Q: One isoleucine stands out in this site: it lies on a strand of the target, and several side chains of the binder share it. The target is NADH-quinone oxidoreductase subunit C from Chloroflexota, part of a respiratory-chain enzyme, and the sequence may be one domain of it. The binder is a 64-residue minibinder. Here are the two sequences.
Target: MHAKLAISEIVEQLKTSFSDHVDEVVEFRGDTTVVVKAEGLIDVLTQLRHGDGMKFNLLSDLSAIDYYPNEPRFHVIYTLFSIAYNQGLRIKALTGDDNPHLPTVTSIWPSADYAEREVFDLFGVVFDGHPDPRRILMPHDWTGHPLRKDYPLGYEEVQFSFNYERVQSQKPHPKE
Starting binder: DSEEARTFFMVARKFLYVADIIYDKMQKMSEEKREEAIEKMEEAAEYLNDGNPEKALKILLKLL

Co-folded model of the target and the binder:
Amino acid sequence: MHAKLAISEIVEQLKTSFSDHVDEVVEFRGDTTVVVKAEGLIDVLTQLRHGDGMKFNLLSDLSAIDYYPNEPRFHVIYTLFSIAYNQGLRIKALTGDDNPHLPTVTSIWPSADYAEREVFDLFGVVFDGHPDPRRILMPHDWTGHPLRKDYPLGYEEVQFSFNYERVQSQKPHPKE
Amino acid sequence: DSEEARTFFMVARKFLYVADIIYDKMQKMSEEKREEAIEKMEEAAEYLNDGNPEKALKILLKLL
């Protein structure tokens, strides 16, 4: 078995190898999170997936947080685990309100497929290169992203009234 | 669809729970047996990566 790298050593290697893309390291209650720019995300994750002493071969969670009105608005969190070394690490990628997008990580962990689609549905973060970017939680023609903090309450009321009319019009009509 | 995504991460959590038990048992194993257990756990994780969570858990549970 190759020598294990402690999380602190992994963080130092990431900071050294990807200095232009590692923005911050956060330690909270035993959890280490490395904040990475979108343009360096794939390179950092690829290194973590395959690197000697790292081997984060399991993506155990993928989630997002909307920090509106703060920028960068969307924080996407990748929770990683190394089976060989029995350790976890979190990677956070940031994308702004204007054209929120990140590269897909499905080529690294195919398990990201549905989670990325879910994040798109709920928050509107586009994952560039995703093999099947269709909406999976909301109807295909749904307008907006319901977990965004600026998702309008008036829109909800209008949708209730509009949906009532639409539901009535979609009921089978005798004749047709 | 979203049910598959949630099921997948539920299995990943179960995977990590079982793995923690196996790590504890590995402390009493020979180095050769520990290496074999790690190889099997990595094999199981690859099935998880490939979208086959049932097989992944089956392999892992055999190490208990």
Which isoleucine is it, and what surrounds it?

A: It is the target's Ile83. In the starting model the binder's Phe15 and Tyr23, from helix 1, and Met41 and Glu42, from helix 2, all pack against it. Nearby are the target's Leu58 and Phe81, also greasy. Further along, the target's Ser111 and Tyr114 meet the start of the binder's helix 1. Every structure here, and every gain, loss or tie, is a computed estimate, not a measurement.

Q: Take leucine 48 to methionine, on helix 2. Would you tell me whether this mutant is predicted to bind the target more tightly or more loosely than the starting design?

A: Neither; it is predicted to bind about as well, so the starting design remains the current lead. The binder's Leu48 only grazes the target's Leu58, while Met48 rests on it properly. Both side chains are hydrophobic and similar in size, which may be why the swap changes so little.

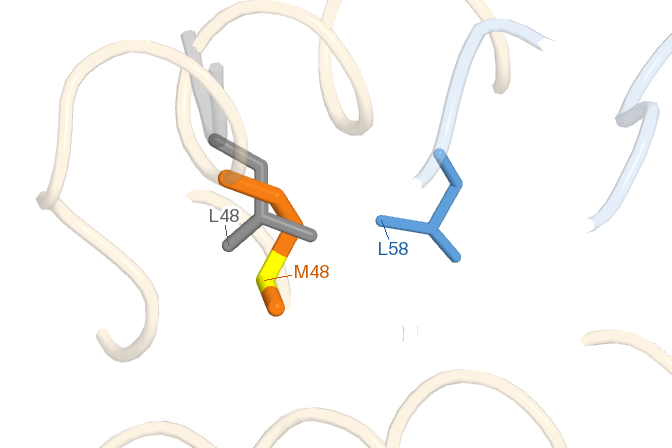
Close-up of leucine 48 to methionine, with the old side chain in gray, the new one in orange and the target's Leu58 in blue. Throughout, dashed lines are the polar contacts of just the one model drawn; only those that persist from model to model count as bonds in the text.

Q: If glutamate 46 on helix 2 becomes aspartate, does the binder lose its grip on the target?

A: No, the predicted grip stays about the same, and the lead is unchanged. Glu46 forms a salt bridge with the target's Arg49; the shorter Asp46 keeps the charge but hardly reaches it. Elsewhere, the backbone of the binder's Asn49 gains a hydrogen bond to the backbone of the target's Ser111. The salt bridge probably contributes little, or the new bond offsets its loss.

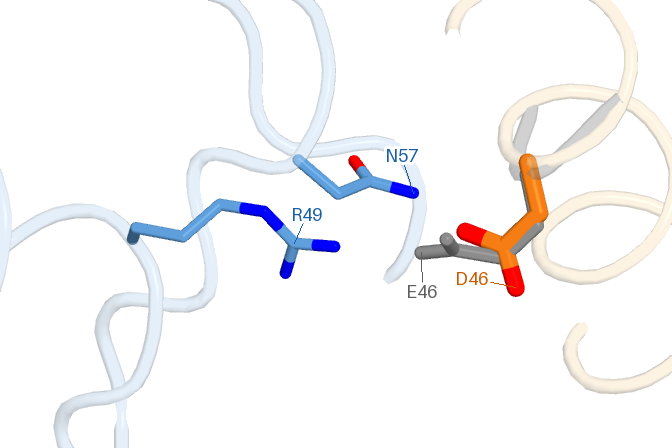
Close-up of glutamate 46 to aspartate, near the target's Arg49 and Asn57.

Q: Now a double mutant on helix 1: phenylalanine 15 to tyrosine with tyrosine 23 to glutamine. Does it disrupt the binder's association with the target?

A: Yes, association is predicted to be badly disrupted, and the lead stays as it was. In the lead, Phe15 packs on the target's Ile83, and Tyr23 packs on Phe81 and Asn86 while its side chain hydrogen-bonds to the backbone of Ile83. The model finds no dependable placement for the mutant, so there are no new contacts to read. Glutamine has no aromatic ring, and tyrosine brings a polar group to a greasy spot; either could hurt, and the pair can't say which.

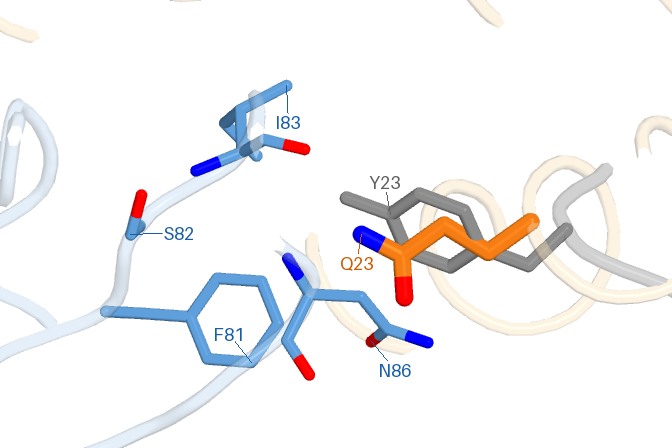
Close-up of tyrosine 23 to glutamine, laid onto the earlier design's pose, near the target's Phe81, Ser82, Ile83 and Asn86.

Q: Is alanine 19 to lysine, on helix 1, deleterious to binding of the target?

A: No; it is predicted to be strongly advantageous, and this mutant becomes the current lead. Ala19 has no lasting contact with the target. Lys19 lies against the target's Leu58, Phe81 and Ile83, presumably through the long carbon chain beneath its charge. The whole pose shifts too: the binder's Phe8 and Phe9 now reach the target's Tyr114, and Ala5 reaches Ile136. In exchange, Phe15 leaves Ile83 and Leu16 leaves Phe81.

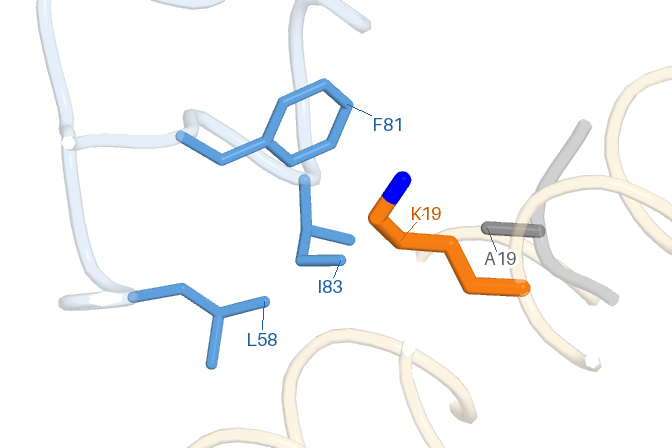
Close-up of alanine 19 to lysine, near the target's Leu58, Phe81 and Ile83.

Q: With Lys19 in place, tell me if glutamate 42 to arginine plus alanine 45 to tyrosine, both on helix 2, compromises binding.

A: Yes, binding is predicted to be severely compromised, and the lead holds. Glu42 packs on the target's Ile83, and Ala45 sits just short of the target's Asn57 and Ile83. The mutant has no trustworthy pose. One swap reverses a charge and the other puts a large ring where a tiny side chain was, so crowding is a fair suspicion, but the two are not separated.

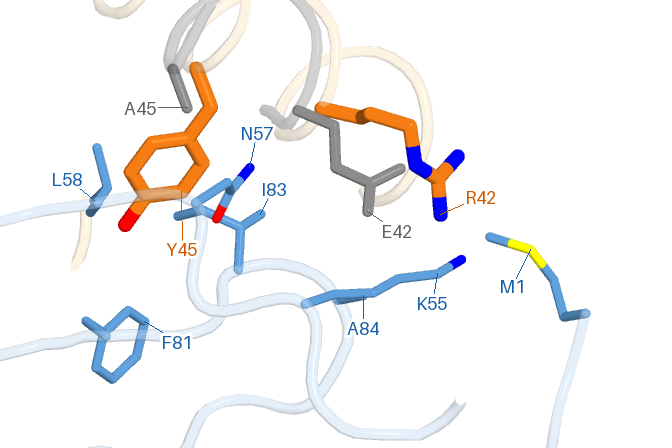
Close-up of alanine 45 to tyrosine and glutamate 42 to arginine, laid onto the earlier design's pose, near target residues including Asn57, Ile83 and Ala84.

Q: Is the asparagine 49 to tyrosine mutant, at the end of helix 2, a stronger binder than the current lead?

A: No, it is predicted to be far weaker, and it is set aside. Asn49 packs on the target's Trp109, and its backbone hydrogen-bonds to the backbone of Ser111. With Tyr49 the model no longer settles on a credible arrangement. Since this is a single swap, the loss belongs to it; tyrosine's bulk is the likely problem.

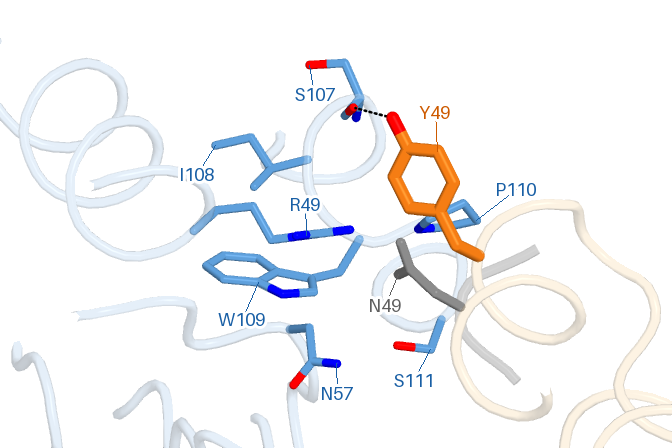
Close-up of asparagine 49 to tyrosine, near target residues including Asn57, Trp109, Pro110 and Ser111.

Q: What about phenylalanine 15 to methionine alone: is it predicted to bind more tightly or more loosely than the current lead?

A: Much more loosely, so the lead keeps Phe15. In the lead that ring packs on the target's Leu58; with Met15 the predicted complex can't be placed reliably. Methionine is hydrophobic too, so greasiness alone seems not to be enough here. The flat aromatic ring may be what matters.

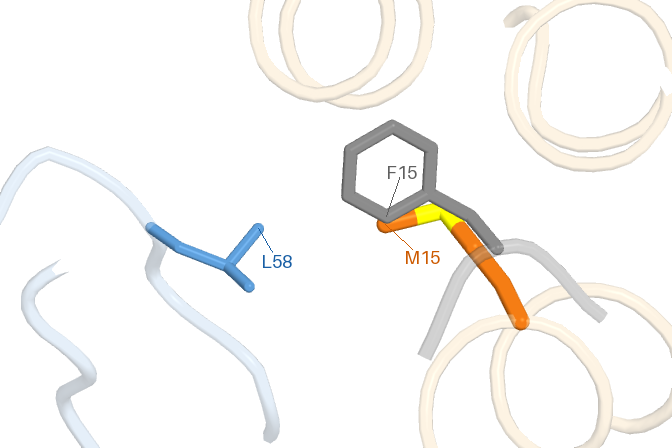
Close-up of phenylalanine 15 to methionine, near the target's Leu58.

Q: If glutamate 42 becomes leucine and leucine 48 becomes lysine, both on helix 2, does the binder lose its grip?

A: Yes, the grip is predicted to loosen, and neither swap is kept. Yet the contacts look healthy. Leu42 still packs on the target's Ile83, Lys48 packs on Leu58 and its side chain hydrogen-bonds to the backbone of Leu59, and the binder's Phe9 gains the target's Glu118. Nothing in that list explains the loss, and the pair leaves open which swap is to blame.

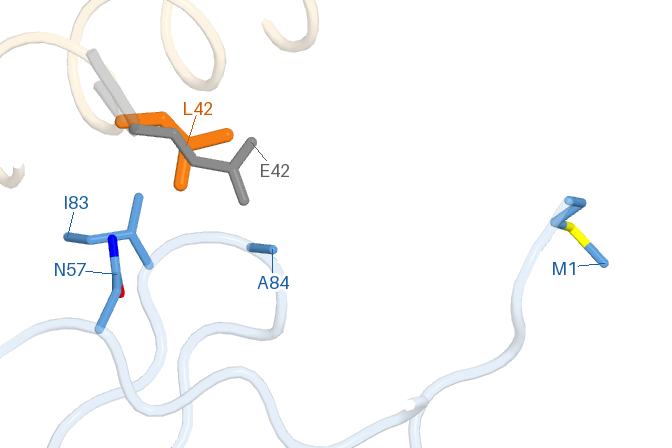
Close-up of glutamate 42 to leucine, near the target's Met1, Asn57, Ile83 and Ala84.

Q: Does phenylalanine 8 to histidine, near the start of helix 1, disrupt the association?

A: Yes, it is predicted to be disrupted, and Phe8 stays in the lead. Phe8 packs on the target's Ser111 and Tyr114; His8 keeps only Tyr114. Histidine's ring is smaller and more polar, so it probably covers this patch less well.

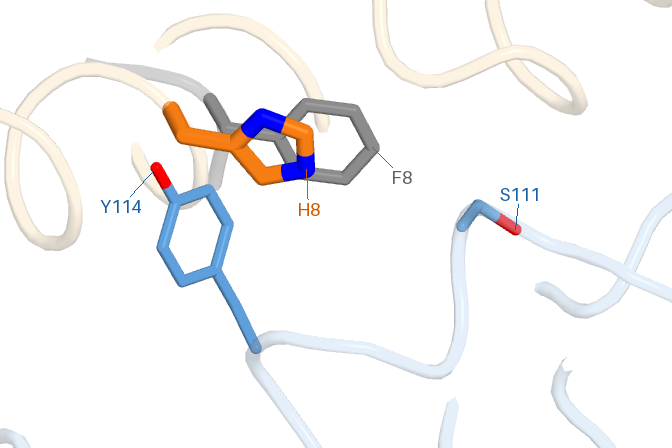
Close-up of phenylalanine 8 to histidine, near the target's Ser111 and Tyr114.

Q: Is lysine 19 to threonine deleterious to binding?

A: Yes, severely so by prediction, and Lys19 stays. Its contacts with the target's Leu58, Phe81 and Ile83 have no readable replacement, because the mutant lacks a well-defined pose. Threonine is short, and probably can't span the patch that lysine covers.

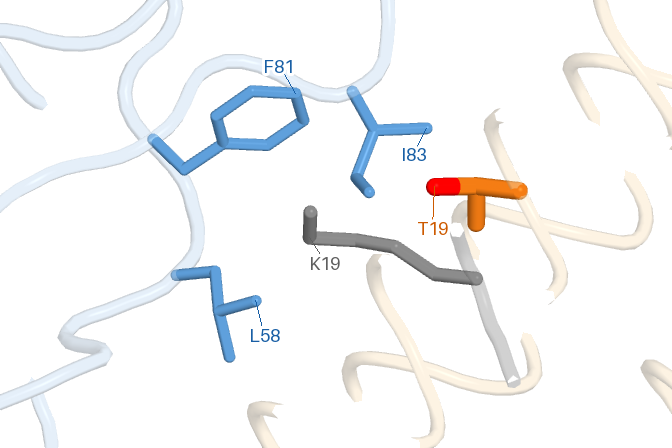
Close-up of lysine 19 to threonine, near the target's Leu58, Phe81 and Ile83.

Q: Glycine 51 sits in the loop after helix 2. Tell me if changing it to methionine compromises binding.

A: It doesn't; binding is predicted to strengthen, and the mutant becomes the current lead, now with Lys19 and Met51. Gly51 has no side chain to offer and no steady contact. Met51 packs on the target's Pro110, Ser111 and Tyr114, and the binder's Glu42 gains a salt bridge with the target's Lys55. The simplest inference is that a flexible, hydrophobic side chain fills space that glycine leaves empty.

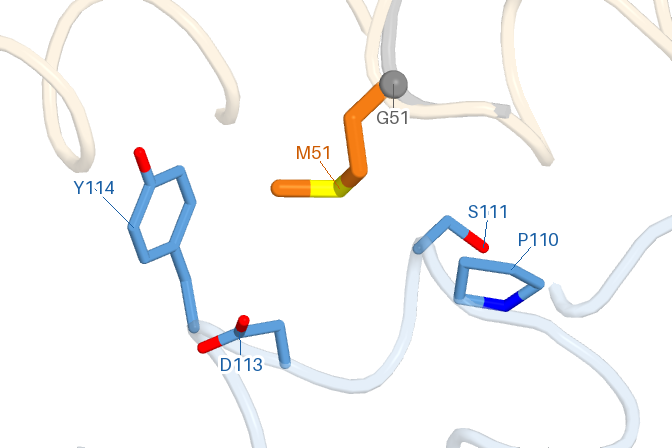
Close-up of glycine 51 to methionine, near the target's Pro110, Ser111, Asp113 and Tyr114.

Q: Is the double mutant glutamate 4 to lysine, on helix 1, with glutamate 46 to aspartate, on helix 2, a stronger binder than that lead?

A: No, it is predicted to be about equivalent, and the lead is unchanged. At position 4, glutamate and lysine alike only skim the target's Tyr114. Asp46 again gives up the salt bridge with the target's Arg49, and the binder's Glu42 loses its contact with Ala84. Position 4 is probably too loosely engaged for its charge to matter much, though a small effect could be hidden in the pair.

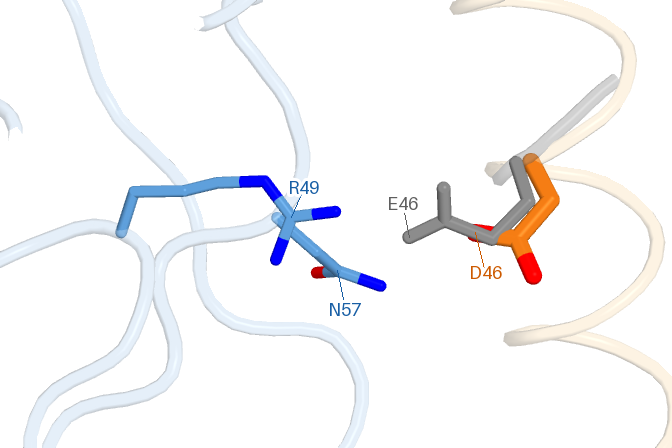
Close-up of glutamate 46 to aspartate, near the target's Arg49 and Asn57.

Q: Next, phenylalanine 15 to valine together with methionine 51 to histidine. More tightly or more loosely than the current lead?

A: Far more loosely, by prediction, so Phe15 and Met51 both stay. Val15 loses the target's Leu58 and finds no steady partner. His51 is busy: it packs on the target's Pro110, Asp113 and Tyr114, and hydrogen-bonds to Asp113 and to the backbone of Pro110. Meanwhile the binder's Glu42 loses Lys55 and Ala84. Valine is small and has no ring, so its lost contact is a plausible cause, but His51 can't be cleared.

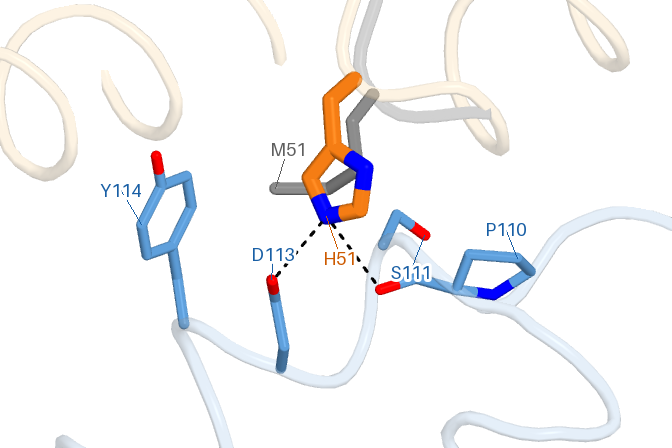
Close-up of methionine 51 to histidine, near the target's Pro110, Ser111, Asp113 and Tyr114.

Q: If isoleucine 38 on helix 2 becomes tyrosine, does the binder lose its grip?

A: Yes, the predicted grip loosens, and Ile38 is retained. Ile38 packs on the target's Ala84; Tyr38 touches both Ala84 and Ile83. Around it, the binder's Glu42 trades its salt bridge with the target's Lys55 for hydrogen bonds to Asn57 and to the backbone of Ala84. These contacts don't clearly account for the loss.

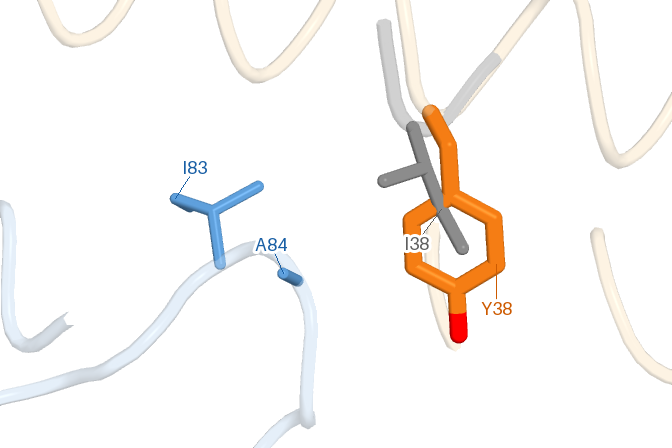
Close-up of isoleucine 38 to tyrosine, near the target's Ile83 and Ala84.

Q: Does lysine 19 to arginine, combined with leucine 48 to lysine, disrupt the association?

A: Yes, association is predicted to be weaker, and the lead stands. Arg19 keeps the target's Phe81 and Ile83 but drops Leu58. Lys48 still packs on Leu58 and adds a side-chain hydrogen bond to the backbone of Leu59. The binder's Glu42 loses Lys55 and Ala84. Arginine's bulkier charged end may suit the greasy patch less well than lysine's, but Lys48 could share the blame.

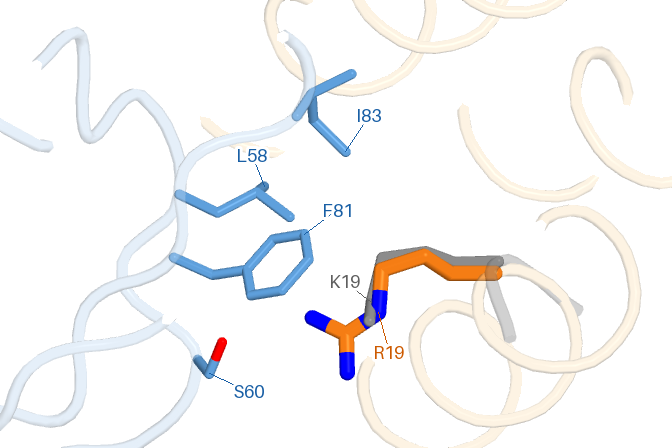
Close-up of lysine 19 to arginine, near the target's Leu58, Ser60, Phe81 and Ile83.

Q: Is the pair leucine 16 to threonine, on helix 1, and asparagine 49 to histidine, on helix 2, deleterious?

A: Yes, strongly so by prediction, and neither is carried forward. Leu16 packs on the target's Ser60, while Thr16 holds nothing steadily. His49 packs on the target's Leu58, Trp109 and Ser111, with side-chain hydrogen bonds to Ser111 and the backbone of Asn57, but the backbone-to-backbone bond with Ser111 is gone. The binder's Lys19 also loses Ile83. Threonine's smaller, more polar side chain may be part of the trouble; the pair doesn't settle it.

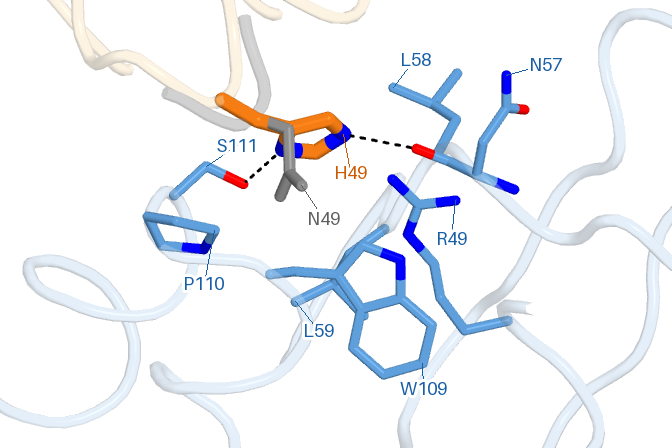
Close-up of asparagine 49 to histidine, near target residues including Asn57, Leu58, Trp109 and Ser111.

Q: Tell me if aspartate 1 to glycine, at the binder's first residue, with alanine 45 to valine, on helix 2, compromises binding.

A: It doesn't; binding is predicted to improve, and both swaps join Lys19 and Met51 in the current lead. Asp1 only brushes the target's Arg117 and Arg134, and Gly1 touches nothing steadily. Val45 packs on the target's Asn57, Leu58 and Ile83, which Ala45 hardly reached. The binder's Asn49 also exchanges Trp109 for Pro110, and its backbone bond to Ser111 for a side-chain bond to the backbone of Asn57. The contacts point toward valine's modest extra bulk, but the swaps were not tried apart.

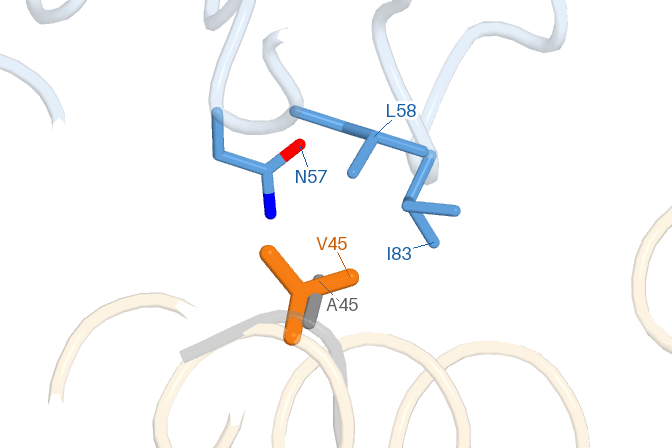
Close-up of alanine 45 to valine, near the target's Asn57, Leu58 and Ile83.

Q: Is the glutamine 27 to lysine mutant, toward the end of helix 1, a stronger binder than this lead?

A: No, it is predicted to be equivalent, and the lead is unchanged. Neither Gln27 nor Lys27 has a steady contact with the target, so a near-tie is unsurprising.

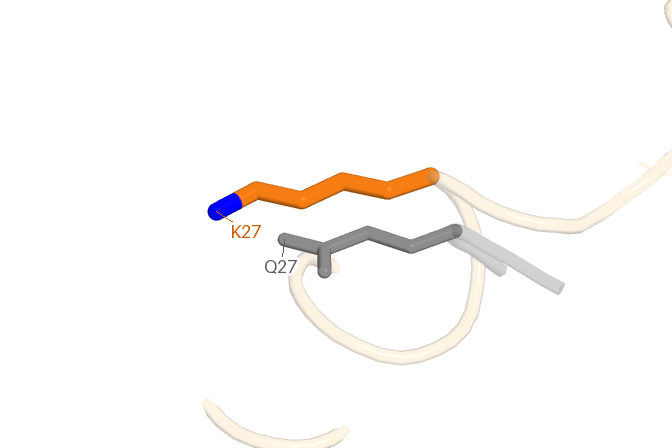
Close-up of glutamine 27 to lysine, with no target residue close enough to be drawn.

Q: And leucine 16 to phenylalanine, on helix 1: more tightly or more loosely?

A: More loosely, by prediction, so Leu16 stays. Phe16 keeps the target's Ser60 and even adds Leu58. The contact list doesn't explain the loss; the larger ring may simply be too big for its surroundings.

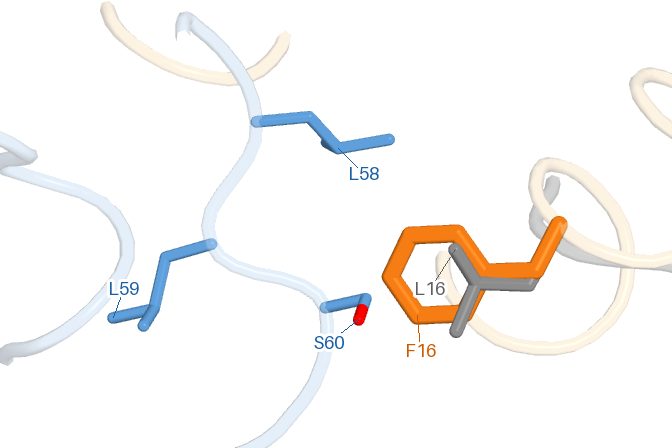
Close-up of leucine 16 to phenylalanine, near the target's Leu58, Leu59 and Ser60.

Q: Which design is the overall best, then?

A: The one carrying Gly1, Lys19, Val45 and Met51, predicted to bind far better than the starting design.
Best design: GSEEARTFFMVARKFLYVKDIIYDKMQKMSEEKREEAIEKMEEAVEYLNDMNPEKALKILLKLL

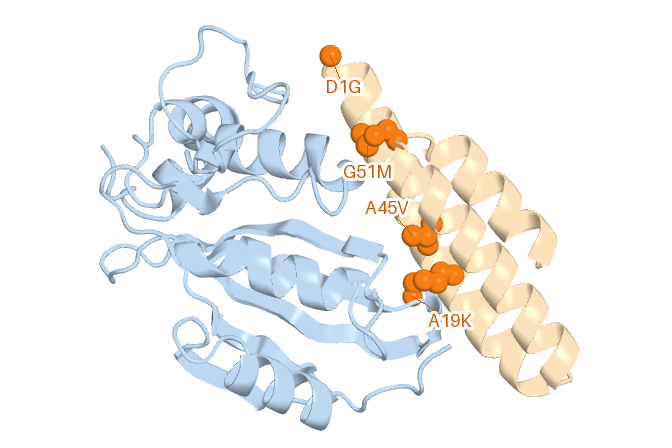
The whole final complex, with the target in pale blue, the binder in pale orange and the side chains that differ from the start as orange spheres.

Q: What does this target want from a binder?

A: The predictions favor a greasy face on helix 1, set against the target's Leu58, Phe81 and Ile83. Position 15 wants phenylalanine: methionine alone fails badly, and the pairs containing tyrosine or valine fail too. Position 19 wants lysine, long enough to cover the patch; alanine and threonine are far poorer, and arginine looks worse, though only in a pair. Position 16 favors leucine over phenylalanine, and probably over threonine. Tyr23 appears valuable, but was only tested alongside a change at 15.

At the other end, position 8 favors phenylalanine over histidine against the target's Ser111 and Tyr114, and position 51 favors methionine over glycine, reaching Pro110 as well.

On helix 2, small differences in size seem to matter. Position 45 probably likes valine, with tyrosine a likely misfit; position 49 favors asparagine over tyrosine, and perhaps over histidine; position 38 prefers isoleucine to tyrosine. Lysine at 48 appears only in weaker pairs, so it is a doubtful choice.

Avoid large rings in the tight spots of helix 2, and short or polar replacements on the greasy face of helix 1. Don't expect much from the salt bridge at 46, or from position 27, which touches nothing. Above all, don't judge by contacts alone: several mutants gain contacts and are still predicted to bind less well.